# Designing a minibinder against TnpB

The target is the IS66 family insertion sequence element accessory protein TnpB, from Chitinibacteraceae.

Target sequence: MLPPFASLQLVVEPVDMRLGIEGLSAKIHARLQRSPVEGAAYAFRNQRSNRLKVLLWDRSGVWLAQRRLHHGRFVWPQSGDAVFTLDAAQWQWLVSGVDWQRLAPPPLSEYAY

Starting minibinder: DELAKAIVREAARRLRKVYPNAYIEFGHRRVRDKKGNLYLEVDIDVEDENGQEIEIEYLRLIN

A model of the two together, with the target as the first chain:
Amino acid sequence: MLPPFASLQLVVEPVDMRLGIEGLSAKIHARLQRSPVEGAAYAFRNQRSNRLKVLLWDRSGVWLAQRRLHHGRFVWPQSGDAVFTLDAAQWQWLVSGVDWQRLAPPPLSEYAY
Amino acid sequence: DELAKAIVREAARRLRKVYPNAYIEFGHRRVRDKKGNLYLEVDIDVEDENGQEIEIEYLRLIN
Repeated sequence: MLPPFASLQLVVEPVDMRLGIEGLSAKIHARLQRSPVEGAAYAFRNQRSNRLKVLLWDRSGVWLAQRRLHHGRFVWPQSGDAVFTLDAAQWQWLVSGVDWQRLAPPPLSEYAY
Repeated sequence: DELAKAIVREAARRLRKVYPNAYIEFGHRRVRDKKGNLYLEVDIDVEDENGQEIEIEYLRLIN
């Protein structure tokens, strides 16, 4: 299991899954204008949405986790902002290949519910 | 070495809690980048009971 993270952001635009730690870090810098932050995690998908990579910086190093679905696909947000922030429950549903946008409760917000 | 074993031991402990029935393999090695920096690379391969695979890589500068 990856170390705990303060936030998990889905990078909406797909990436080439041949990219490793260096390449994905460069995508974050170039596309999102962001530097690595301890505890921040960024998730990427391929065009087919059947492969997932998660990049996470900790104090001492960098974690890269990847997963491939044999059946189905990761449900991913469409257009909009460059990233979409998930909570822990939505993350668990996403990695299982479930349609977290349909089944999960709405994300917490200061004016929701 | 002792750093690699500590990282592997802790990773194994955490992964086994999440995936109690998974097949888990660990490996580690030292690698150098283009500038000569030395890294510890830990590789973890998890196969859950449904055959789904998770591949985890950790890189840590160890100069």

Every structure here is predicted, and every rise or fall in binding is computed rather than measured.

## The binder's third strand and its neighbours

The first mutant carries I54N, E55L and R60N, and computed binding goes down sharply. All three lie in the binder's third strand. In the starting design, I54 rests against target R67, E55 hydrogen-bonds with target Q66, and R60 touches target S60. Leucine has no polar side chain to offer Q66, which may contribute, but the mutant cannot be placed reliably on the target. The starting design remains the incumbent, the best so far and the base for the next mutant.

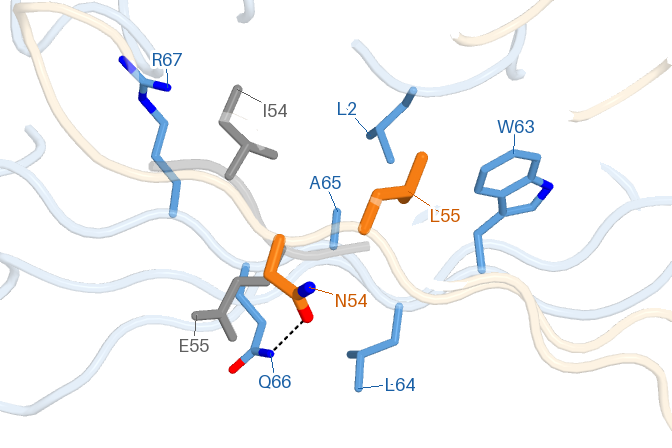
E55L and I54N near target A65, Q66 and R67, with old side chains in gray, new ones in orange and target residues in blue. The close-ups each come from a single predicted structure, whose polar contacts are dashed; the text follows the consensus of the predictions, so the two can differ.

With L15I, Q52T and Y58F, computed binding again falls a long way. The incumbent's L15 and Q52 only graze the target, whereas Y58 lies against target G61, V62 and W63. Phenylalanine keeps that ring and drops its hydroxyl. No dependable bound structure emerges, so the contacts cannot say which mutation matters.

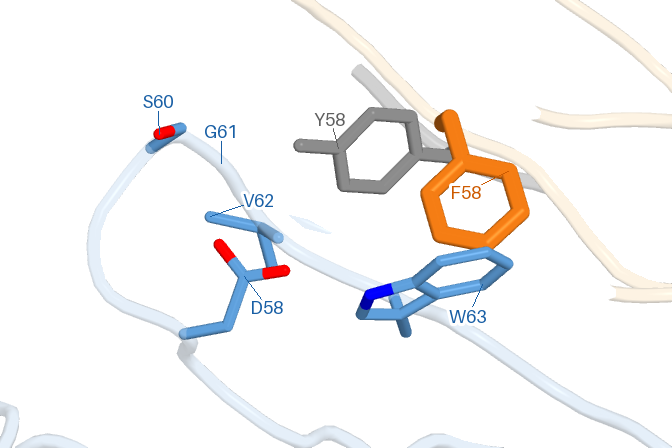
Y58F, overlaid on the incumbent's pose, beside target G61, V62 and W63.

Combining I44A, I56K, L59Y and R60S sends computed binding far down. Binder I56 normally sits against target W63 and A65, with I44 brushing W63 from the second strand, while L59 pairs its backbone with target V62. The mutant's placement is uncertain, but putting a charged lysine on this nonpolar patch is plausibly costly.

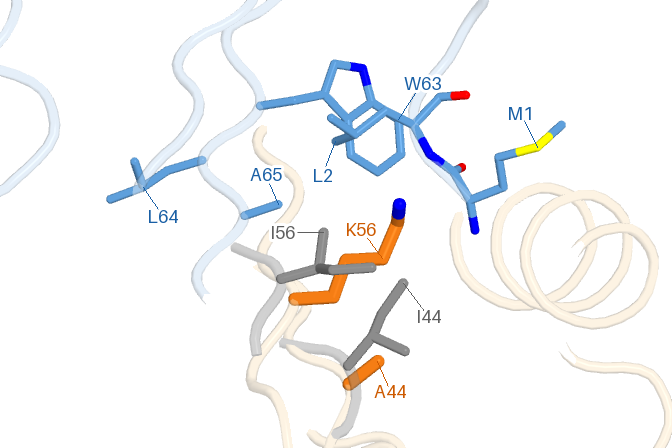
I56K and I44A, overlaid on the incumbent's pose, near target W63 and A65.

Next come I24L, Q52N, Y58F and R60Q, and computed binding goes down. Binder N52 settles against target R67, F58 touches target S60 in place of V62, and Q60 keeps the contact with S60. Position 24 makes no lasting contact in either form. Elsewhere, binder E57 shifts its packing from target I21 to L64. This mix of gains and losses offers no clear cause.

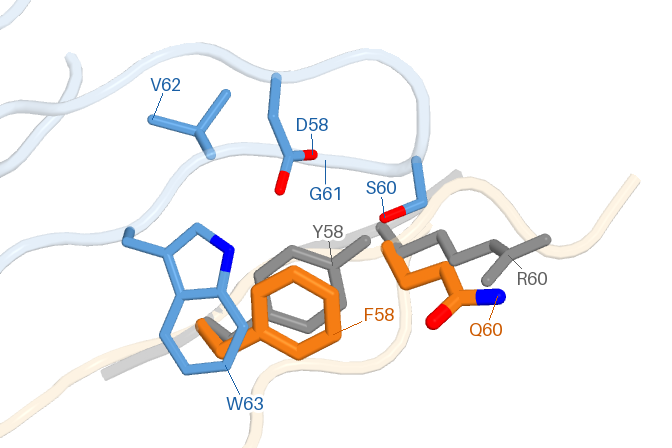
Y58F and R60Q beside target S60, G61, V62 and W63.

A mutant with R14H, L15E, G51A and L59I shows a large drop in computed binding. The incumbent's R14 and L15, in the first helix, skim the target's N-terminal residues, and G51 skims target H70. Glutamate would bring a charge near nonpolar target M1, and isoleucine would add a branch beside the backbone bond to target V62. Without a reliable pose, either explanation is a guess.

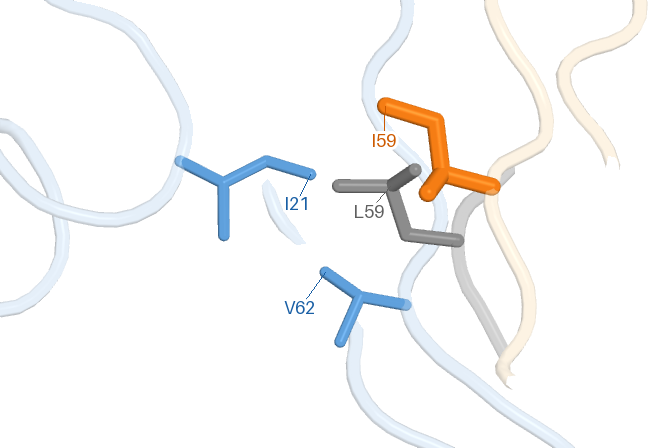
L59I beside target I21 and V62.

Q52K, E53R, E55L and E57L together lower computed binding steeply. Binder E55 and E57 pair with target Q66 and L64 through the backbone, as neighbouring strands do in a sheet, and E57 also leans on target I21. Leucine could make the same backbone bonds, yet no convincing complex is predicted. Removing three acidic side chains while adding two basic ones may suit this edge poorly, since the target presents R67 and R68 there.

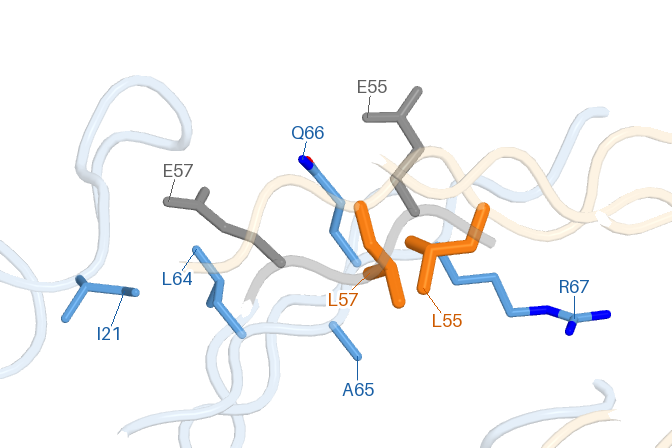
E57L and E55L, overlaid on the incumbent's pose, near target I21, L64, Q66 and R67.

## Around target W63

The mutations R14W, L15Y and Y58W take computed binding far below the incumbent's. Each adds bulk, two at lightly touching helix positions and one where tyrosine already meets target G61, V62 and W63. Crowding is a reasonable suspicion, although the new rings cannot be located with confidence.

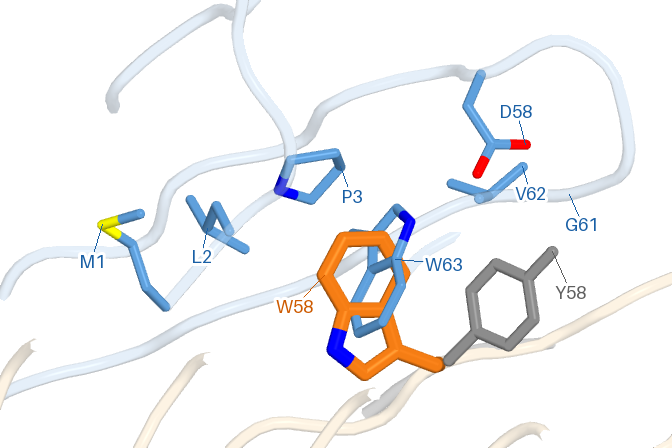
Y58W, overlaid on the incumbent's pose, near target G61, V62 and W63.

Pairing I56M with Y58H also makes computed binding plunge. Both original residues contact target W63. Methionine is more flexible than isoleucine and less inclined to form a strand, while histidine is smaller and more polar than tyrosine. The pair may cradle the tryptophan less well, though there is no trustworthy structure to confirm it.

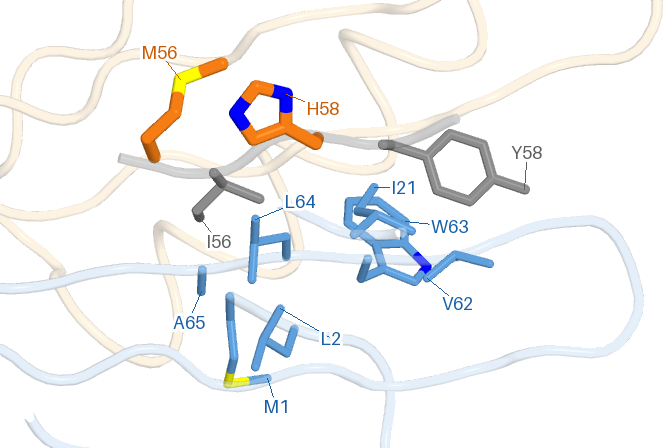
Y58H and I56M, overlaid on the incumbent's pose, beside target V62, W63 and A65.

With A11V, E47V, Q52N and Y58F, computed binding goes up. Valine at binder position 11 reaches target W63, where alanine made no steady contact. More of the helix engages too: L15 meets W63, and R14 forms a salt bridge with target D58 and a hydrogen bond to target S60. Binder N52 hydrogen-bonds to target R67, which gives up its contacts with binder D48 and I54. The F58 ring again trades target V62 for S60, and V47 stays outside the interface.

Q52N and Y58F also appeared in a losing mutant, so the difference lies in having A11V and E47V rather than I24L and R60Q. Extra nonpolar surface against W63 is an appealing explanation, but A11V is not isolated. All four mutations pass into the new incumbent.

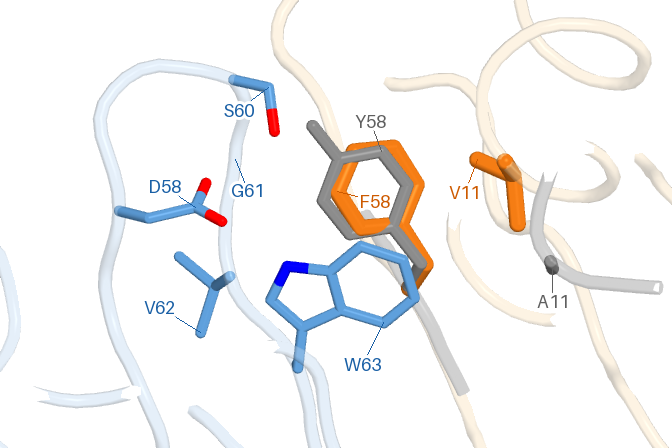
Y58F and A11V near target D58, S60 and W63.

Applying E2P and F58Y raises computed binding further. The restored tyrosine hydrogen-bonds to the backbone of target S60 and regains target V62, while binder R14 exchanges its bond to S60 for packing against W63. A hydroxyl lets the ring serve a polar partner as well as a nonpolar surface, which may explain the gain. Position 2 has no steady target contact, though proline can suit the start of a helix. Both mutations are kept.

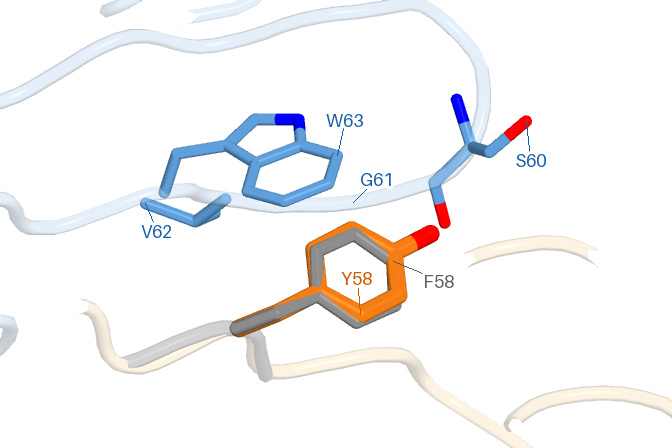
F58Y beside target S60, G61, V62 and W63.

## The strand pairing and the helix face

Computed binding drops heavily with E55Y, E57L, L59F and R60L. In the incumbent, E55, E57 and L59 pair along target Q66, L64 and V62, with E57 and L59 also touching target I21 and R60 touching target S60. The replacements make this stretch much more hydrophobic, and the complex loses any well-defined arrangement. Greasier side chains are apparently no substitute for the existing, mostly polar pattern.

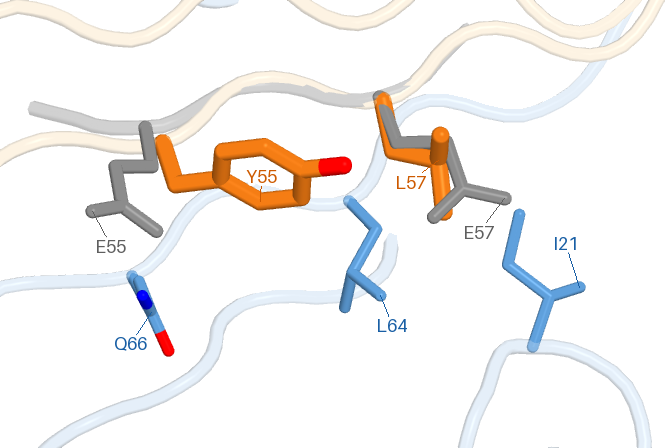
E57L and E55Y near target I21, L64 and Q66.

V11I, R14K and Y19F bring computed binding down by a wide margin, conservative though they look. Binder I11 still touches target W63, but K14 loses both the salt bridge to target D58 and the contact with W63. Arginine's flat guanidinium group can pair with a carboxylate and lie against a ring, a double role that lysine may not manage. Binder F19, lacking a hydroxyl, loses the hydrogen bond to the backbone of target M1.

The losses spread to unchanged binder residues: L15 leaves target W63, V18 leaves target L2, and Y58 no longer bonds to target S60. This suggests that the helix and strand contacts depend on one another.

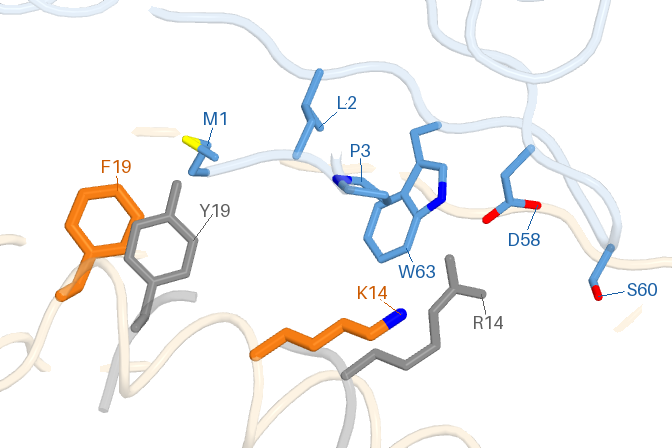
R14K and Y19F near target M1, D58 and W63.

For R14M, I56V and Y58K, the result is another steep fall in computed binding. All three incumbent residues touch target W63. Methionine cannot form the salt bridge to target D58, valine has less reach than isoleucine, and lysine replaces an aromatic ring with a flexible, charged chain. Any of these could matter, and the mutant's position on the target is unresolved.

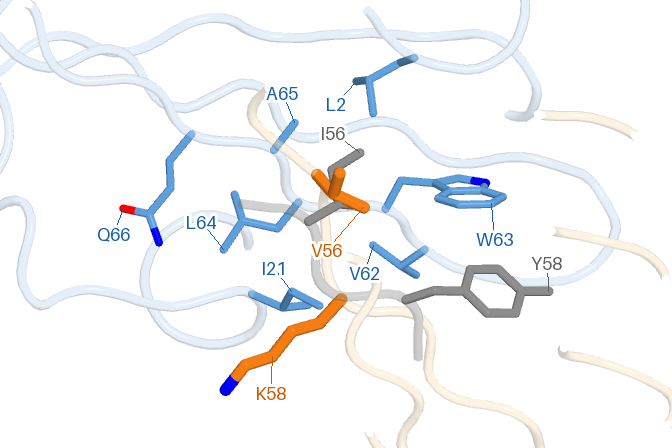
Y58K and I56V, overlaid on the incumbent's pose, near target V62, W63 and A65.

## The edges at target S60 and R67

The combination of D1G, E41R and R60Q moves computed binding up. Binder Q60 touches target S60 just as arginine did, and positions 1 and 41 have no lasting target contact before or after. The contacts therefore do not explain the gain, and R60Q was also part of an earlier losing mutant. The three mutations are carried forward together.

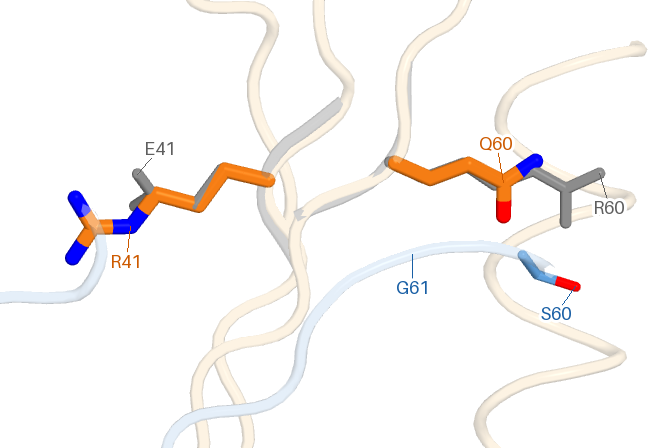
R60Q and E41R, shown with target S60 and G61.

Introducing R14E, N52H and Y58F cuts computed binding drastically. The incumbent's R14 lies against target P3 and W63 and pairs with target D58, so glutamate would set one negative charge against another. The other mutations replace residues that hydrogen-bond to target R67 and S60. Repulsion is a likely contributor, especially as F58 was tolerated in an earlier incumbent, but no reliable pose is available to check.

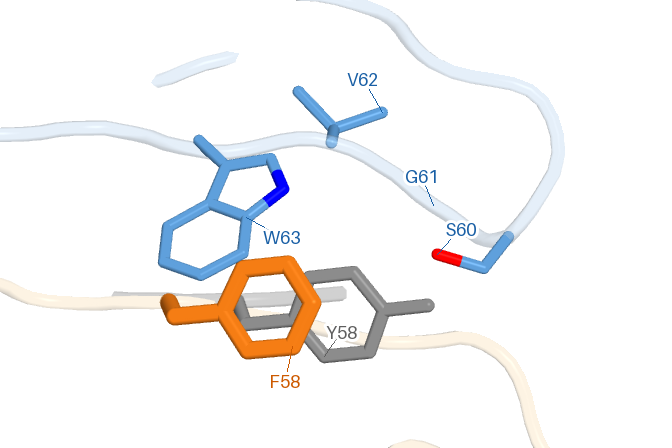
Y58F near target S60, G61, V62 and W63.

P2E and Q60R restore two starting residues, and computed binding declines. Binder position 60 still touches target S60, and position 2 remains outside the interface. The contacts reveal no cause, but the result supports keeping P2 and Q60 as a pair.

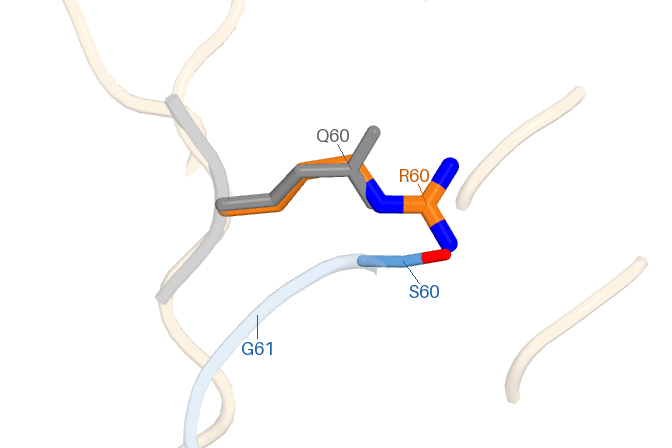
Q60R beside target S60 and G61.

With G1D, V11A, N52Q and Q60R, computed binding goes down a great deal. Binder A11 only grazes target W63, L15 loses its contact with that ring, and R14 parts from target P3 and D58. Glutamine at 52, one methylene longer than asparagine, loses the hydrogen bond to target R67. Contacts at binder positions 1 and 60 are unchanged. These losses largely mirror the gains seen when V11 and N52 arrived, consistent with valine helping to seat the helix and the shorter amide fitting R67.

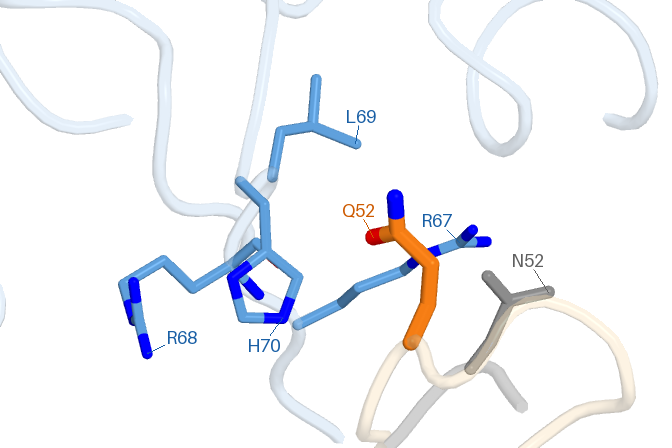
N52Q near target R67, R68, L69 and H70.

## The whole interface

The best design carries D1G, E2P, A11V, E41R, E47V, Q52N and R60Q, and its computed binding is far above that of the starting minibinder.

Final sequence: GPLAKAIVREVARRLRKVYPNAYIEFGHRRVRDKKGNLYLRVDIDVVDENGNEIEIEYLQLIN

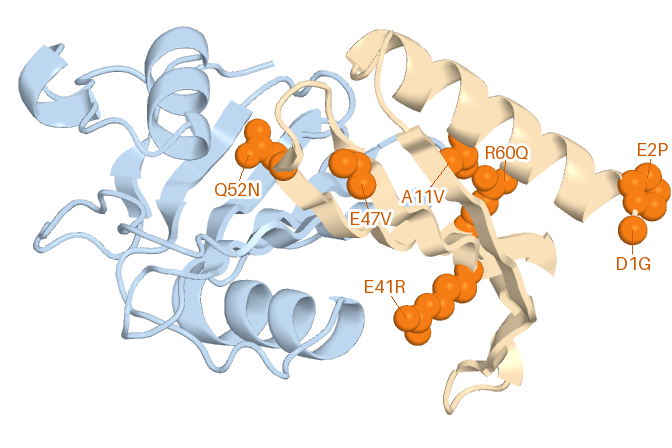
The final complex, with the target in pale blue, the binder in pale orange and side chains that differ from the start as orange spheres.

The predictions favor a binder that pairs a strand with target V62 to Q66 and surrounds target W63 from both strand and helix. Every mutant changed several residues, so preferences at individual positions remain inferences.

On the binder's strand, E55, E57 and L59 supply the backbone pairing, with acidic side chains favored at the first two and leucine at the third. Nonpolar I56 and aromatic Y58 cover target W63, and the tyrosine also bonds to the backbone of target S60. Neutral amides suit the ends, with N52 at target R67 and Q60 at target S60.

On the binder's helix, the predictions favor modest nonpolar side chains: V11 and L15 against target W63, and V18 against target L2. Arginine at 14 reaches both target D58 and W63, and tyrosine at 19, in the adjoining loop, bonds to the backbone of target M1.

The changes to avoid, judging by computed binding, are new charges or much larger rings in the nonpolar cluster around W63, hydrophobic replacements for the strand's glutamates, and substitutions for R14, even by lysine.